# Shaping a minibinder for a GNAT acetyltransferase domain

The target is a GNAT acetyltransferase domain-containing protein from Bacillales, possibly just one domain of it. The binder is an 85-residue miniprotein.

Target sequence: MNIRKLDQGEACPMDLLLLADPSPSIVMAYVKRGDCFVAEREGQMIGTYVLLPTRPETVELVNVAVAEKWQGKGIGKQMVLHALR

Starting binder: SAARERARRLRRVRIRNLPPERFAEIAADLVDALGLGNVGGLPPLAYKGPTELEVHVPDEEEVRAFVRRKGLEDVVTVELLPPPQ

In silico complex, binder last:
């Protein structure tokens, strides 16, 4: 599994983000301001997370999502580890 | 809304003095153990540097019990933050 920051100009994975946070207007607002990362395996995007700095020294992990067919395999936990390390 | 009503019942809890070398591990375990997610616009997790976590839970005892299970009760401070004025 490879975890990377989205490339410049790359579309955020909205369908995954909405699985975790089913509020489209809220999600669209924070993906513009935050840093979006994706987890990939076998050429497929299997998960995503978003970090949003909100105040000096304070960061919110505002979204952590795993594609449905990949859930229950510890991928979400691995992404939180990656995000905060 | 029902989601915002649930969010009003959550308490903001801060864990301070987390060991930096275990910060990401502890955060990932906390999110997993407590099933933290998005509720009414509140993020699953916020953090400040490698030593502080903030979460929203119905009862700060959920966080204190987690801290005890990790063997950190004599290392970290768990604070229940006051409700907004």
């Amino acid at each position: 599994m490879n975890i990377r920051k989205l490339d410049q100009g790359e579309a955020c994975p909205m369908d995954l983000l909405l699985l975790a946070d089913p509020s489209p207007s809220i999600v669209m607002a924070y993906v513009k301001r935050g840093d979006c990362f994706v987890a990939e395996r076998e050429g497929q995007m299997i998960g995503t997370y978003v970090l949003l700095p909100t105040r000096p020294e304070t960061v919110e992990l505002v979204n952590v999502a795993v594609a449905e067919k990949w859930q229950g395999k510890g991928i979400g936990k691995q992404m939180v580890l990656h995000a905060l390390r | 809304s029902a989601a915002r009503e649930r969010a009003r019942r959550l308490r903001r809890v801060r864990i301070r003095n987390l060991p930096p070398e275990r910060f990401a591990e502890i955060a990932a375990d906390l999110v997993d153990a407590l099933g933290l997610g998005n509720v009414g616009g509140l993020p699953p997790l916020a953090y400040k540097g490698p030593t502080e976590l903030e979460v929203h839970v119905p009862d700060e005892e959920e966080v204190r019990a987690f801290v005890r299970r990790k063997g950190l009760e004599d290392v970290v401070t768990v604070e229940l933050l006051p409700p907004p004025q």

The target's site combines a strand running from T58 to V64, a helical face bearing K77, V80, L81 and L84, and nearby loop residues D21, E57 and R85. The binder starts with its second strand paired to the target's strand and its second helix against that face.

Every structure and binding outcome here comes from a model, and none has been measured. Each step mutates the working design, the best binder so far, and is compared with it.

## A46Y and K48N

On the binder's strand, A46 rests against target E60 and K48 against target E57. What do tyrosine and asparagine do here?

The pair comes out far behind in the prediction. Y46 hydrogen-bonds to E60 and N48 still meets E57, but binder N38 loses target D21 and V62, and binder L45 loses target L84. Those losses may outweigh the new bond.

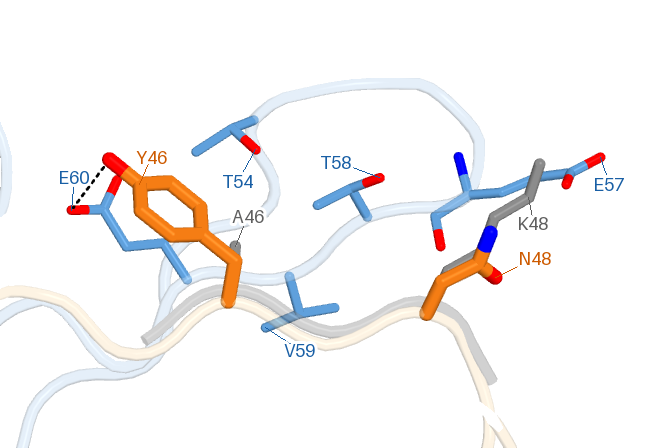
A46Y and K48N near target E57 and E60, with old side chains gray, new ones orange and target residues blue. Dashes in these pictures mark polar contacts in a single prediction; the text counts only contacts that most of the models share.

## A46R and Y47H

A46 lies by target E60, while Y47 makes a backbone hydrogen bond to target V59 and touches V59 and L84. How do arginine and histidine fare?

They fall far behind in the prediction, although R46 forms a salt bridge with E60 and H47 keeps the tyrosine's partners. The contacts do not explain this, though histidine may cover that hydrophobic patch less well.

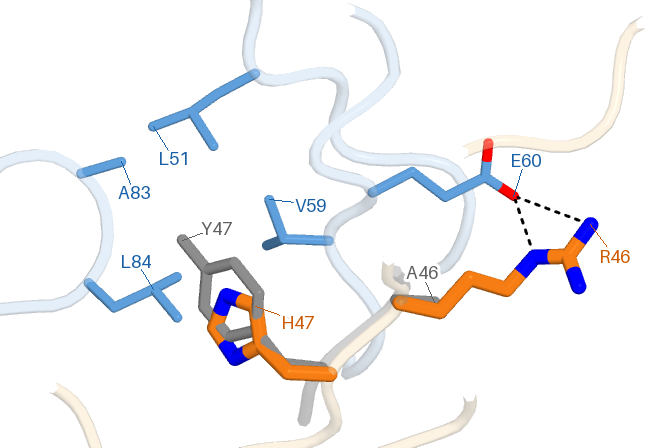
A46R and Y47H beside target V59, E60 and L84.

## F23E and A24E

In the binder's helix, F23 touches target L84, and A24 sits against target L81, L84 and R85. What if both become glutamate?

The variant comes out far behind, and the model cannot place it reliably. Pressing carboxylates against leucines probably costs more than nearby R85 could repay.

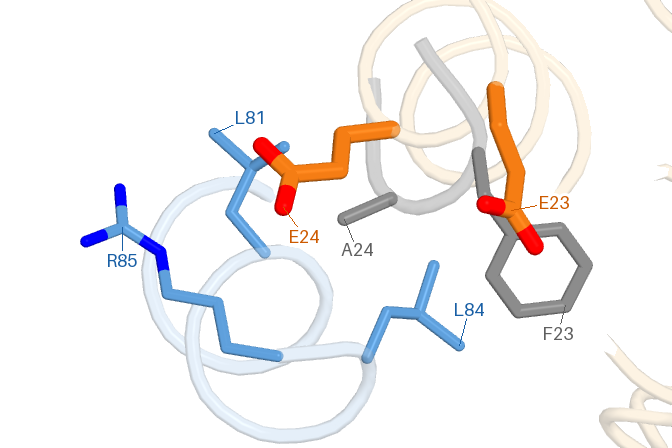
F23E and A24E with target L81, L84 and R85.

## A28V and L45M

A28 nestles among target K77, V80 and L81. L45 bonds to the backbone of target L61 and touches L61 and L84. Do these hydrophobic exchanges matter?

The prediction puts them far behind. V28 keeps its neighbours, but M45 loses L84, and binder D29 loses its salt bridge to target K77. Either new shape could disturb the fit.

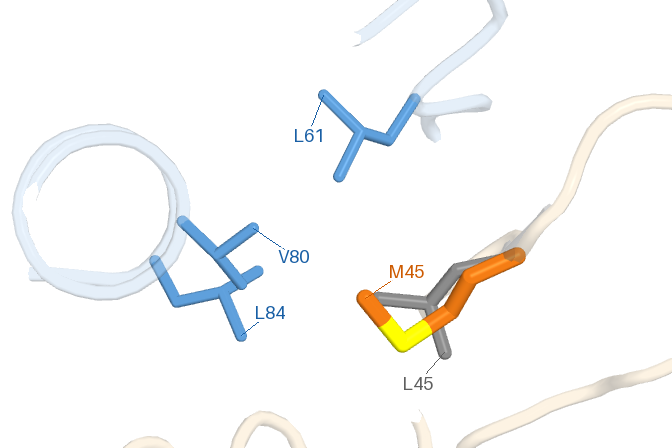
L45M among target L61, V80 and L84.

## N38K and P44L

Loop residue N38 touches target D21 and hydrogen-bonds to the backbone of target V62, which P44 also touches. What follows from lysine and leucine?

This pair comes out ahead in the prediction and becomes the working design. K38 stays by D21 without the bond to V62. L44 gains a backbone hydrogen bond to target L61 and lies against L61, N63 and V64. Leucine has the backbone NH that proline lacks, which plausibly extends the strand pairing, while lysine suits the acidic D21. Either could be responsible.

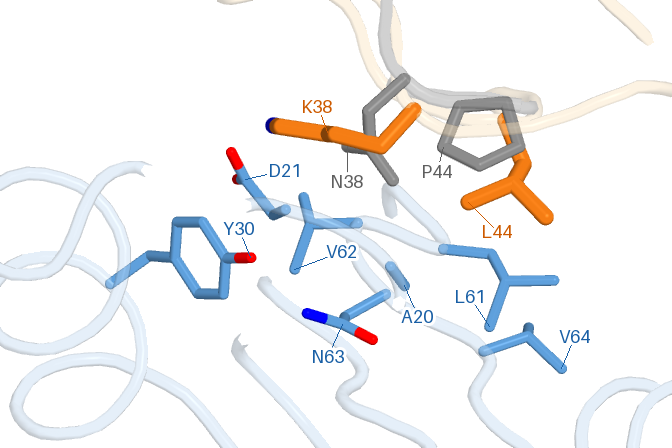
N38K and P44L near target D21 and L61 to V64.

## L44P and Y47F

L44 now pairs with target L61, and Y47 covers target V59 and L84. What happens when proline returns and the tyrosine loses its hydroxyl?

The result lands far behind in the prediction. F47 keeps its partners and adds target L51, but P44 touches only V62, and binder K38 leaves target D21. Losing the backbone bond at 44 is a likely cost, though F47 may contribute.

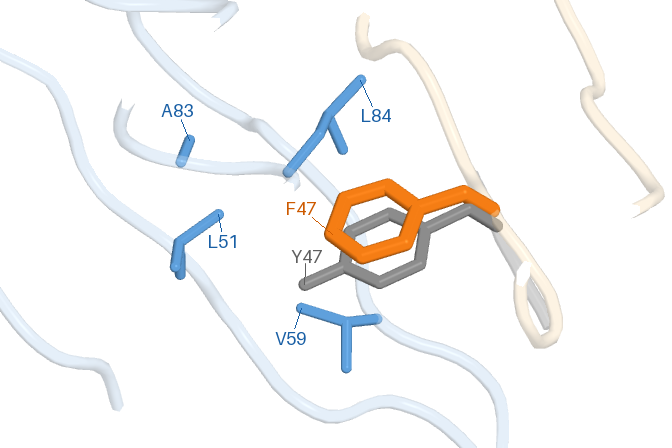
Y47F beside target L51, V59 and L84.

## A28D and L45T

A28 faces target K77, V80 and L81, and L45 meets target L61 and L84. What do aspartate and threonine bring?

They come out far behind, with no dependable predicted placement. Aspartate might suit K77, but both mutations bring polar groups to hydrophobic surface, probably at a cost.

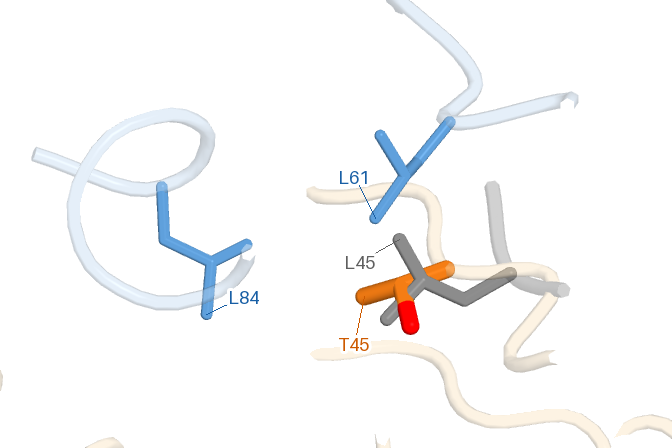
L45T with target L61 and L84.

## F23V and G49K

F23 touches target L84, while G49, just past the binder's strand, now only grazes target E57. How does the model respond to valine and lysine?

It puts them ahead, and both join the working design. V23 has no lasting target contact, so the phenylalanine appears dispensable. K49 lies against E57 and restores a backbone hydrogen bond seen in the starting design; binder K48 gives up its hold on E57, and K38 gains target V62. A firmer strand end may explain the gain, though neither mutation is tested alone.

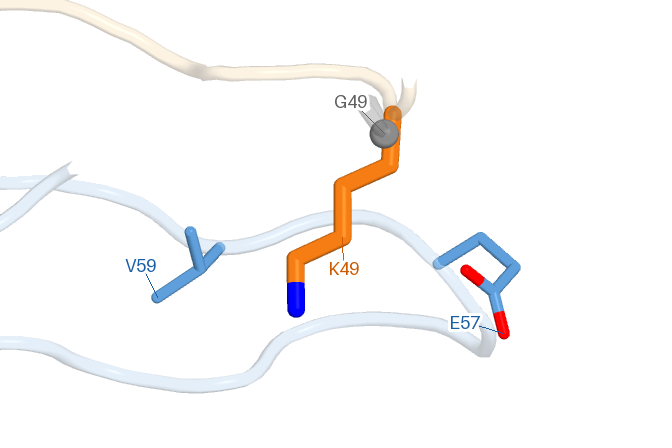
G49K near target E57 and V59.

## D32R and K48R

D32 rests on target K77, and K48 only brushes target E57 and T58. What do two arginines change?

The variant comes out about level in the prediction, so the working design stands. R32 has no steady partner, R48 remains marginal, and binder V31 loses target V80. Both positions seem to tolerate change.

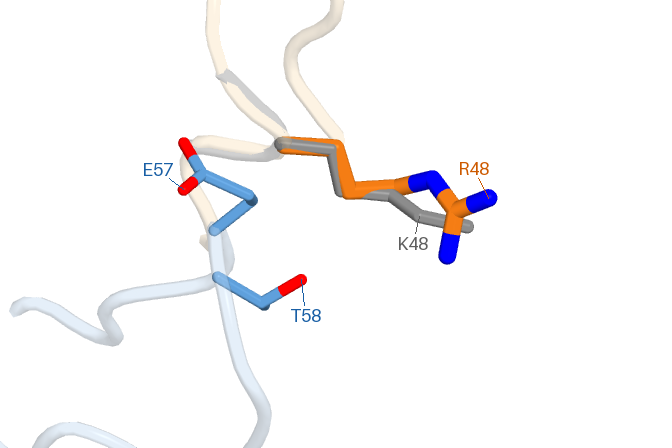
K48R beside target E57 and T58.

## L45E and K48R

L45 lies against target L61 and L84, while K48 skims target E57 and T58. What about glutamate and arginine, respectively?

This pair finishes far behind, and its predicted position is uncertain. Since K48R was tolerated in the last step, suspicion falls on a charge between the target's leucines.

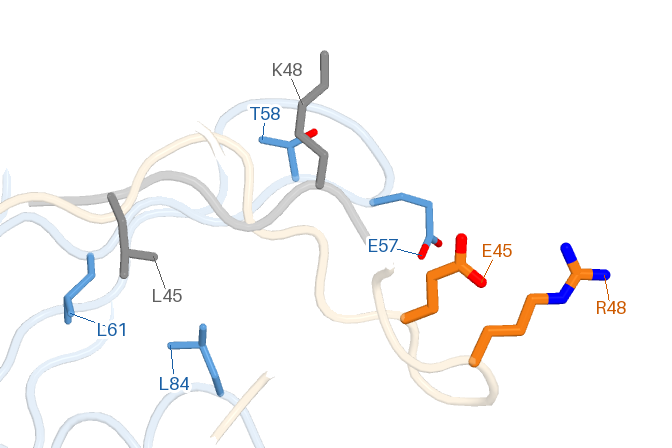
L45E and K48R, overlaid on the working design's pose, with target E57, T58, L61 and L84.

## D32T and L45M

D32 contacts target K77, and L45 spans target L61 and L84. How do threonine and methionine compare?

Far behind, says the prediction. The binder shifts, T32 hardly reaches K77, and M45 keeps only its backbone bond to L61. Binder K38 also loses its salt bridge to target D21. Flexible methionine may fill this space less well than branched leucine.

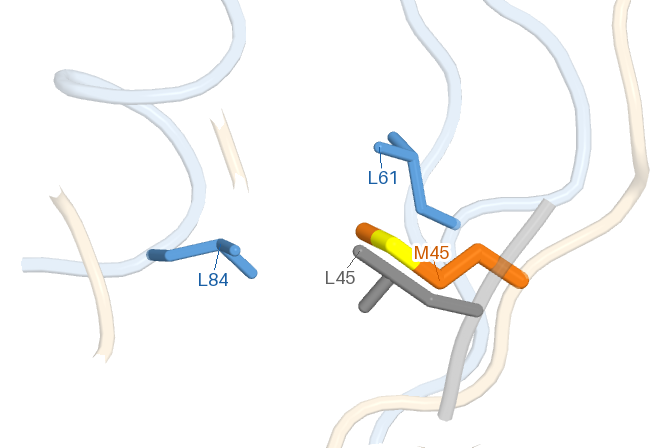
L45M with target L61 and L84.

## A24I and K38R

A24 sits against target L81, L84 and R85. K38 touches target V62 and forms a salt bridge with target D21. What do larger side chains do?

They come out far behind in the prediction. The binder moves, I24 retains only L84, and R38 just brushes target Q71. Isoleucine may crowd the helices, or arginine may fit the lysine's place poorly.

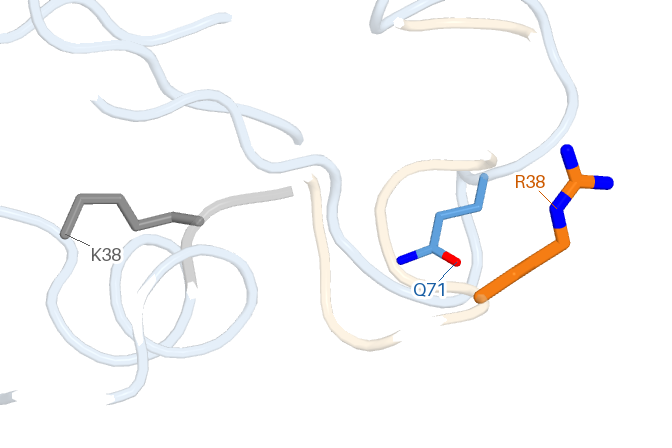
K38R and target Q71, with the earlier binder overlaid on the variant's pose.

## L45M and Y47N

L45 and Y47 pair with target L61 and V59, respectively, and both touch target L84. What comes of methionine and asparagine?

The prediction leaves them far behind, without a trustworthy binding arrangement. Replacing the ring with a small amide while reshaping residue 45 probably weakens the hydrophobic centre of the interface.

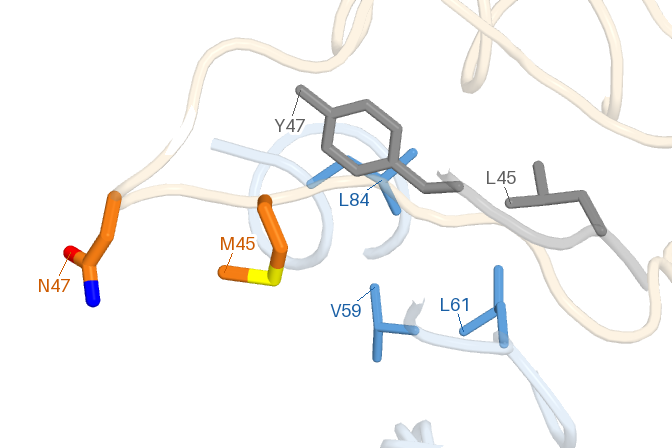
L45M and Y47N, overlaid on the working design's pose, with target V59, L61 and L84.

## E25D and L45N

E25 only grazes target L81, whereas L45 sits against target L61 and L84. How do aspartate and asparagine fare?

They come out far behind in the prediction. The binder docks differently, with D25 still marginal and N45 bonding to the backbone of target E57. Asparagine is near leucine in size, so its polarity is the likelier problem.

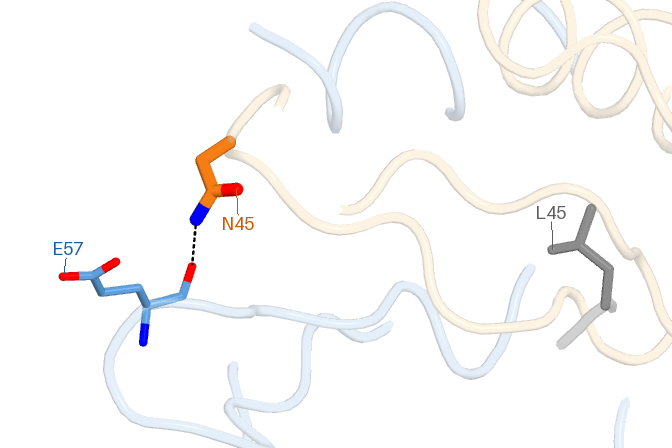
L45N and target E57, with the earlier binder overlaid on the variant's pose.

## V31I and L53F

V31 touches target V80, and L53, on the binder's third strand, scarcely reaches target L84. What does added hydrophobic bulk do?

It leaves the design far behind in the prediction. I31 keeps V80, F53 finds no steady partner, and binder K38 loses its salt bridge to target D21 and its contact with V62. The local contacts do not explain these distant losses.

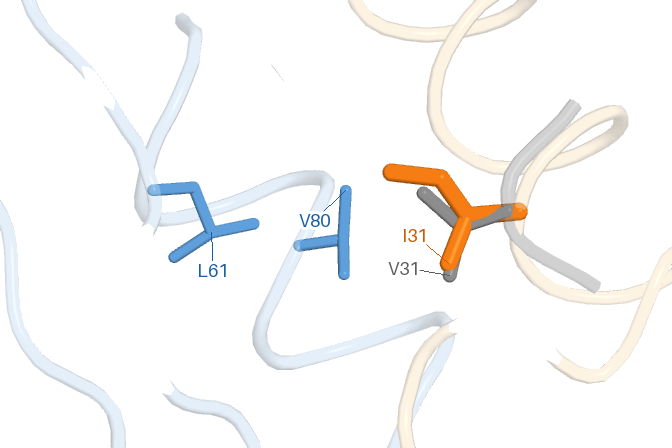
V31I near target L61 and V80.

## L45G and Y47E

L45 and Y47 together cover target V59, L61 and L84. What if they become glycine and glutamate?

The variant comes out far behind and adopts another predicted orientation. G45 skims target E57 to V59, and E47 holds nothing steadily. With both hydrophobic side chains gone, little probably remains to keep the strands in register.

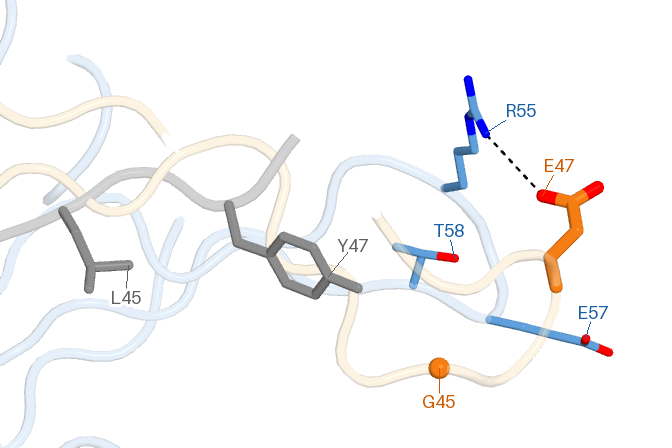
L45G and Y47E near target R55, E57 and T58, with the earlier binder overlaid on the variant's pose.

## D32E and P43L

D32 meets target K77, and P43, just before the binder's strand, rests on target E60 and V62. Where do glutamate and leucine leave the design?

They leave it far behind in the prediction. The binder slides, both new residues make only glancing contact, and binder K38 loses target D21 and V62. Proline's rigidity may help position this loop.

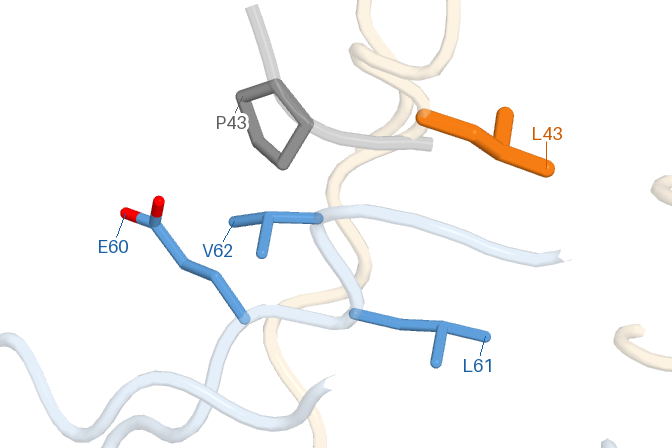
P43L beside target E60, L61 and V62.

## Y47F and K48R

Y47 covers target V59 and L84, and K48 lightly touches target E57 and T58. Do these conservative mutations matter?

The pair comes out far behind in the prediction. The binder shifts, F47 keeps its backbone bond but loses side-chain contact with V59, and binder K38 leaves target D21, though R48 hydrogen-bonds to T58. K48R's earlier tolerance points to the missing hydroxyl, but no contact shows why it would matter.

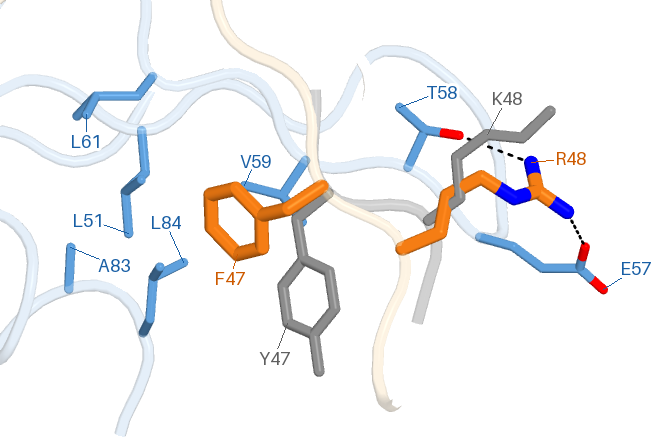
Y47F and K48R with target T58, V59 and L84.

## K38R and P43V

K38 engages target D21 and V62, and P43 touches target E60 and V62. What do arginine and valine offer?

They finish far behind in the prediction. The binder is displaced, R38 has no stable partner, V43 keeps only E60, and binder L44 loses its backbone bond to target L61. The loop seems to need more than charge and hydrophobicity, though the mutations cannot be separated.

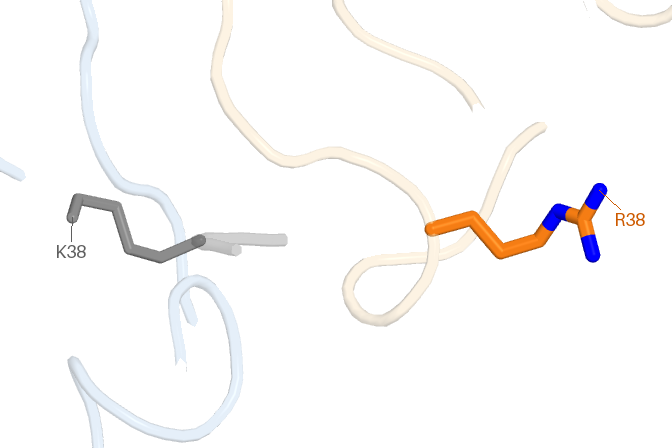
K38R, with the earlier binder overlaid on the variant's pose.

## What this target wants

The best design carries F23V, N38K, P44L and G49K. It comes out ahead of the start in the prediction, with a confidently modelled interface.

Final binder: SAARERARRLRRVRIRNLPPERVAEIAADLVDALGLGKVGGLPLLAYKKPTELEVHVPDEEEVRAFVRRKGLEDVVTVELLPPPQ

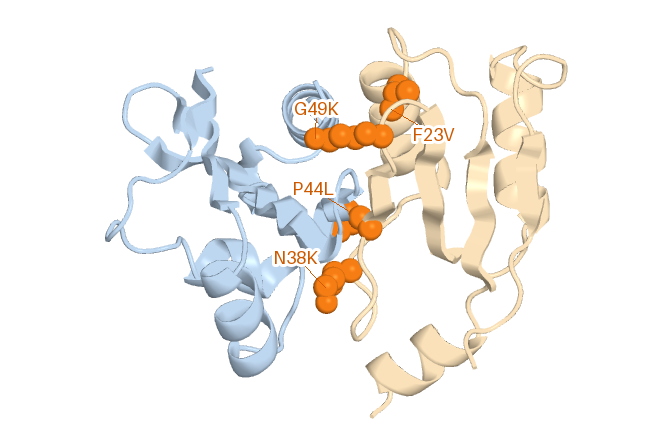
The final complex, with the target pale blue, the binder pale orange and the side chains changed from the start as orange spheres.

The predictions favor a binder strand paired along the target's strand, with L44 and L45 bonding to the backbone of target L61, Y47 to V59, and K49 to E57. Position 44 seems to need a free backbone NH. Leucine at 45 and tyrosine at 47 cover the hydrophobic patch around target L84, and every variant replacing either falls far behind, though always alongside a second mutation.

On the binder's helix, the predictions favor small alanines at 24 and 28 against target L81 and its neighbours, with V31 on target V80 and D29 pairing with target K77. In the loop, they favor lysine at 38 for target D21 and proline at 43. Positions 23, 32 and 48 look more forgiving.

The changes to avoid, by these predictions, are polar groups facing the target's leucines, extra bulk between the helices, and proline at 44. Even conservative swaps at 38, 45 and 47 deserve caution.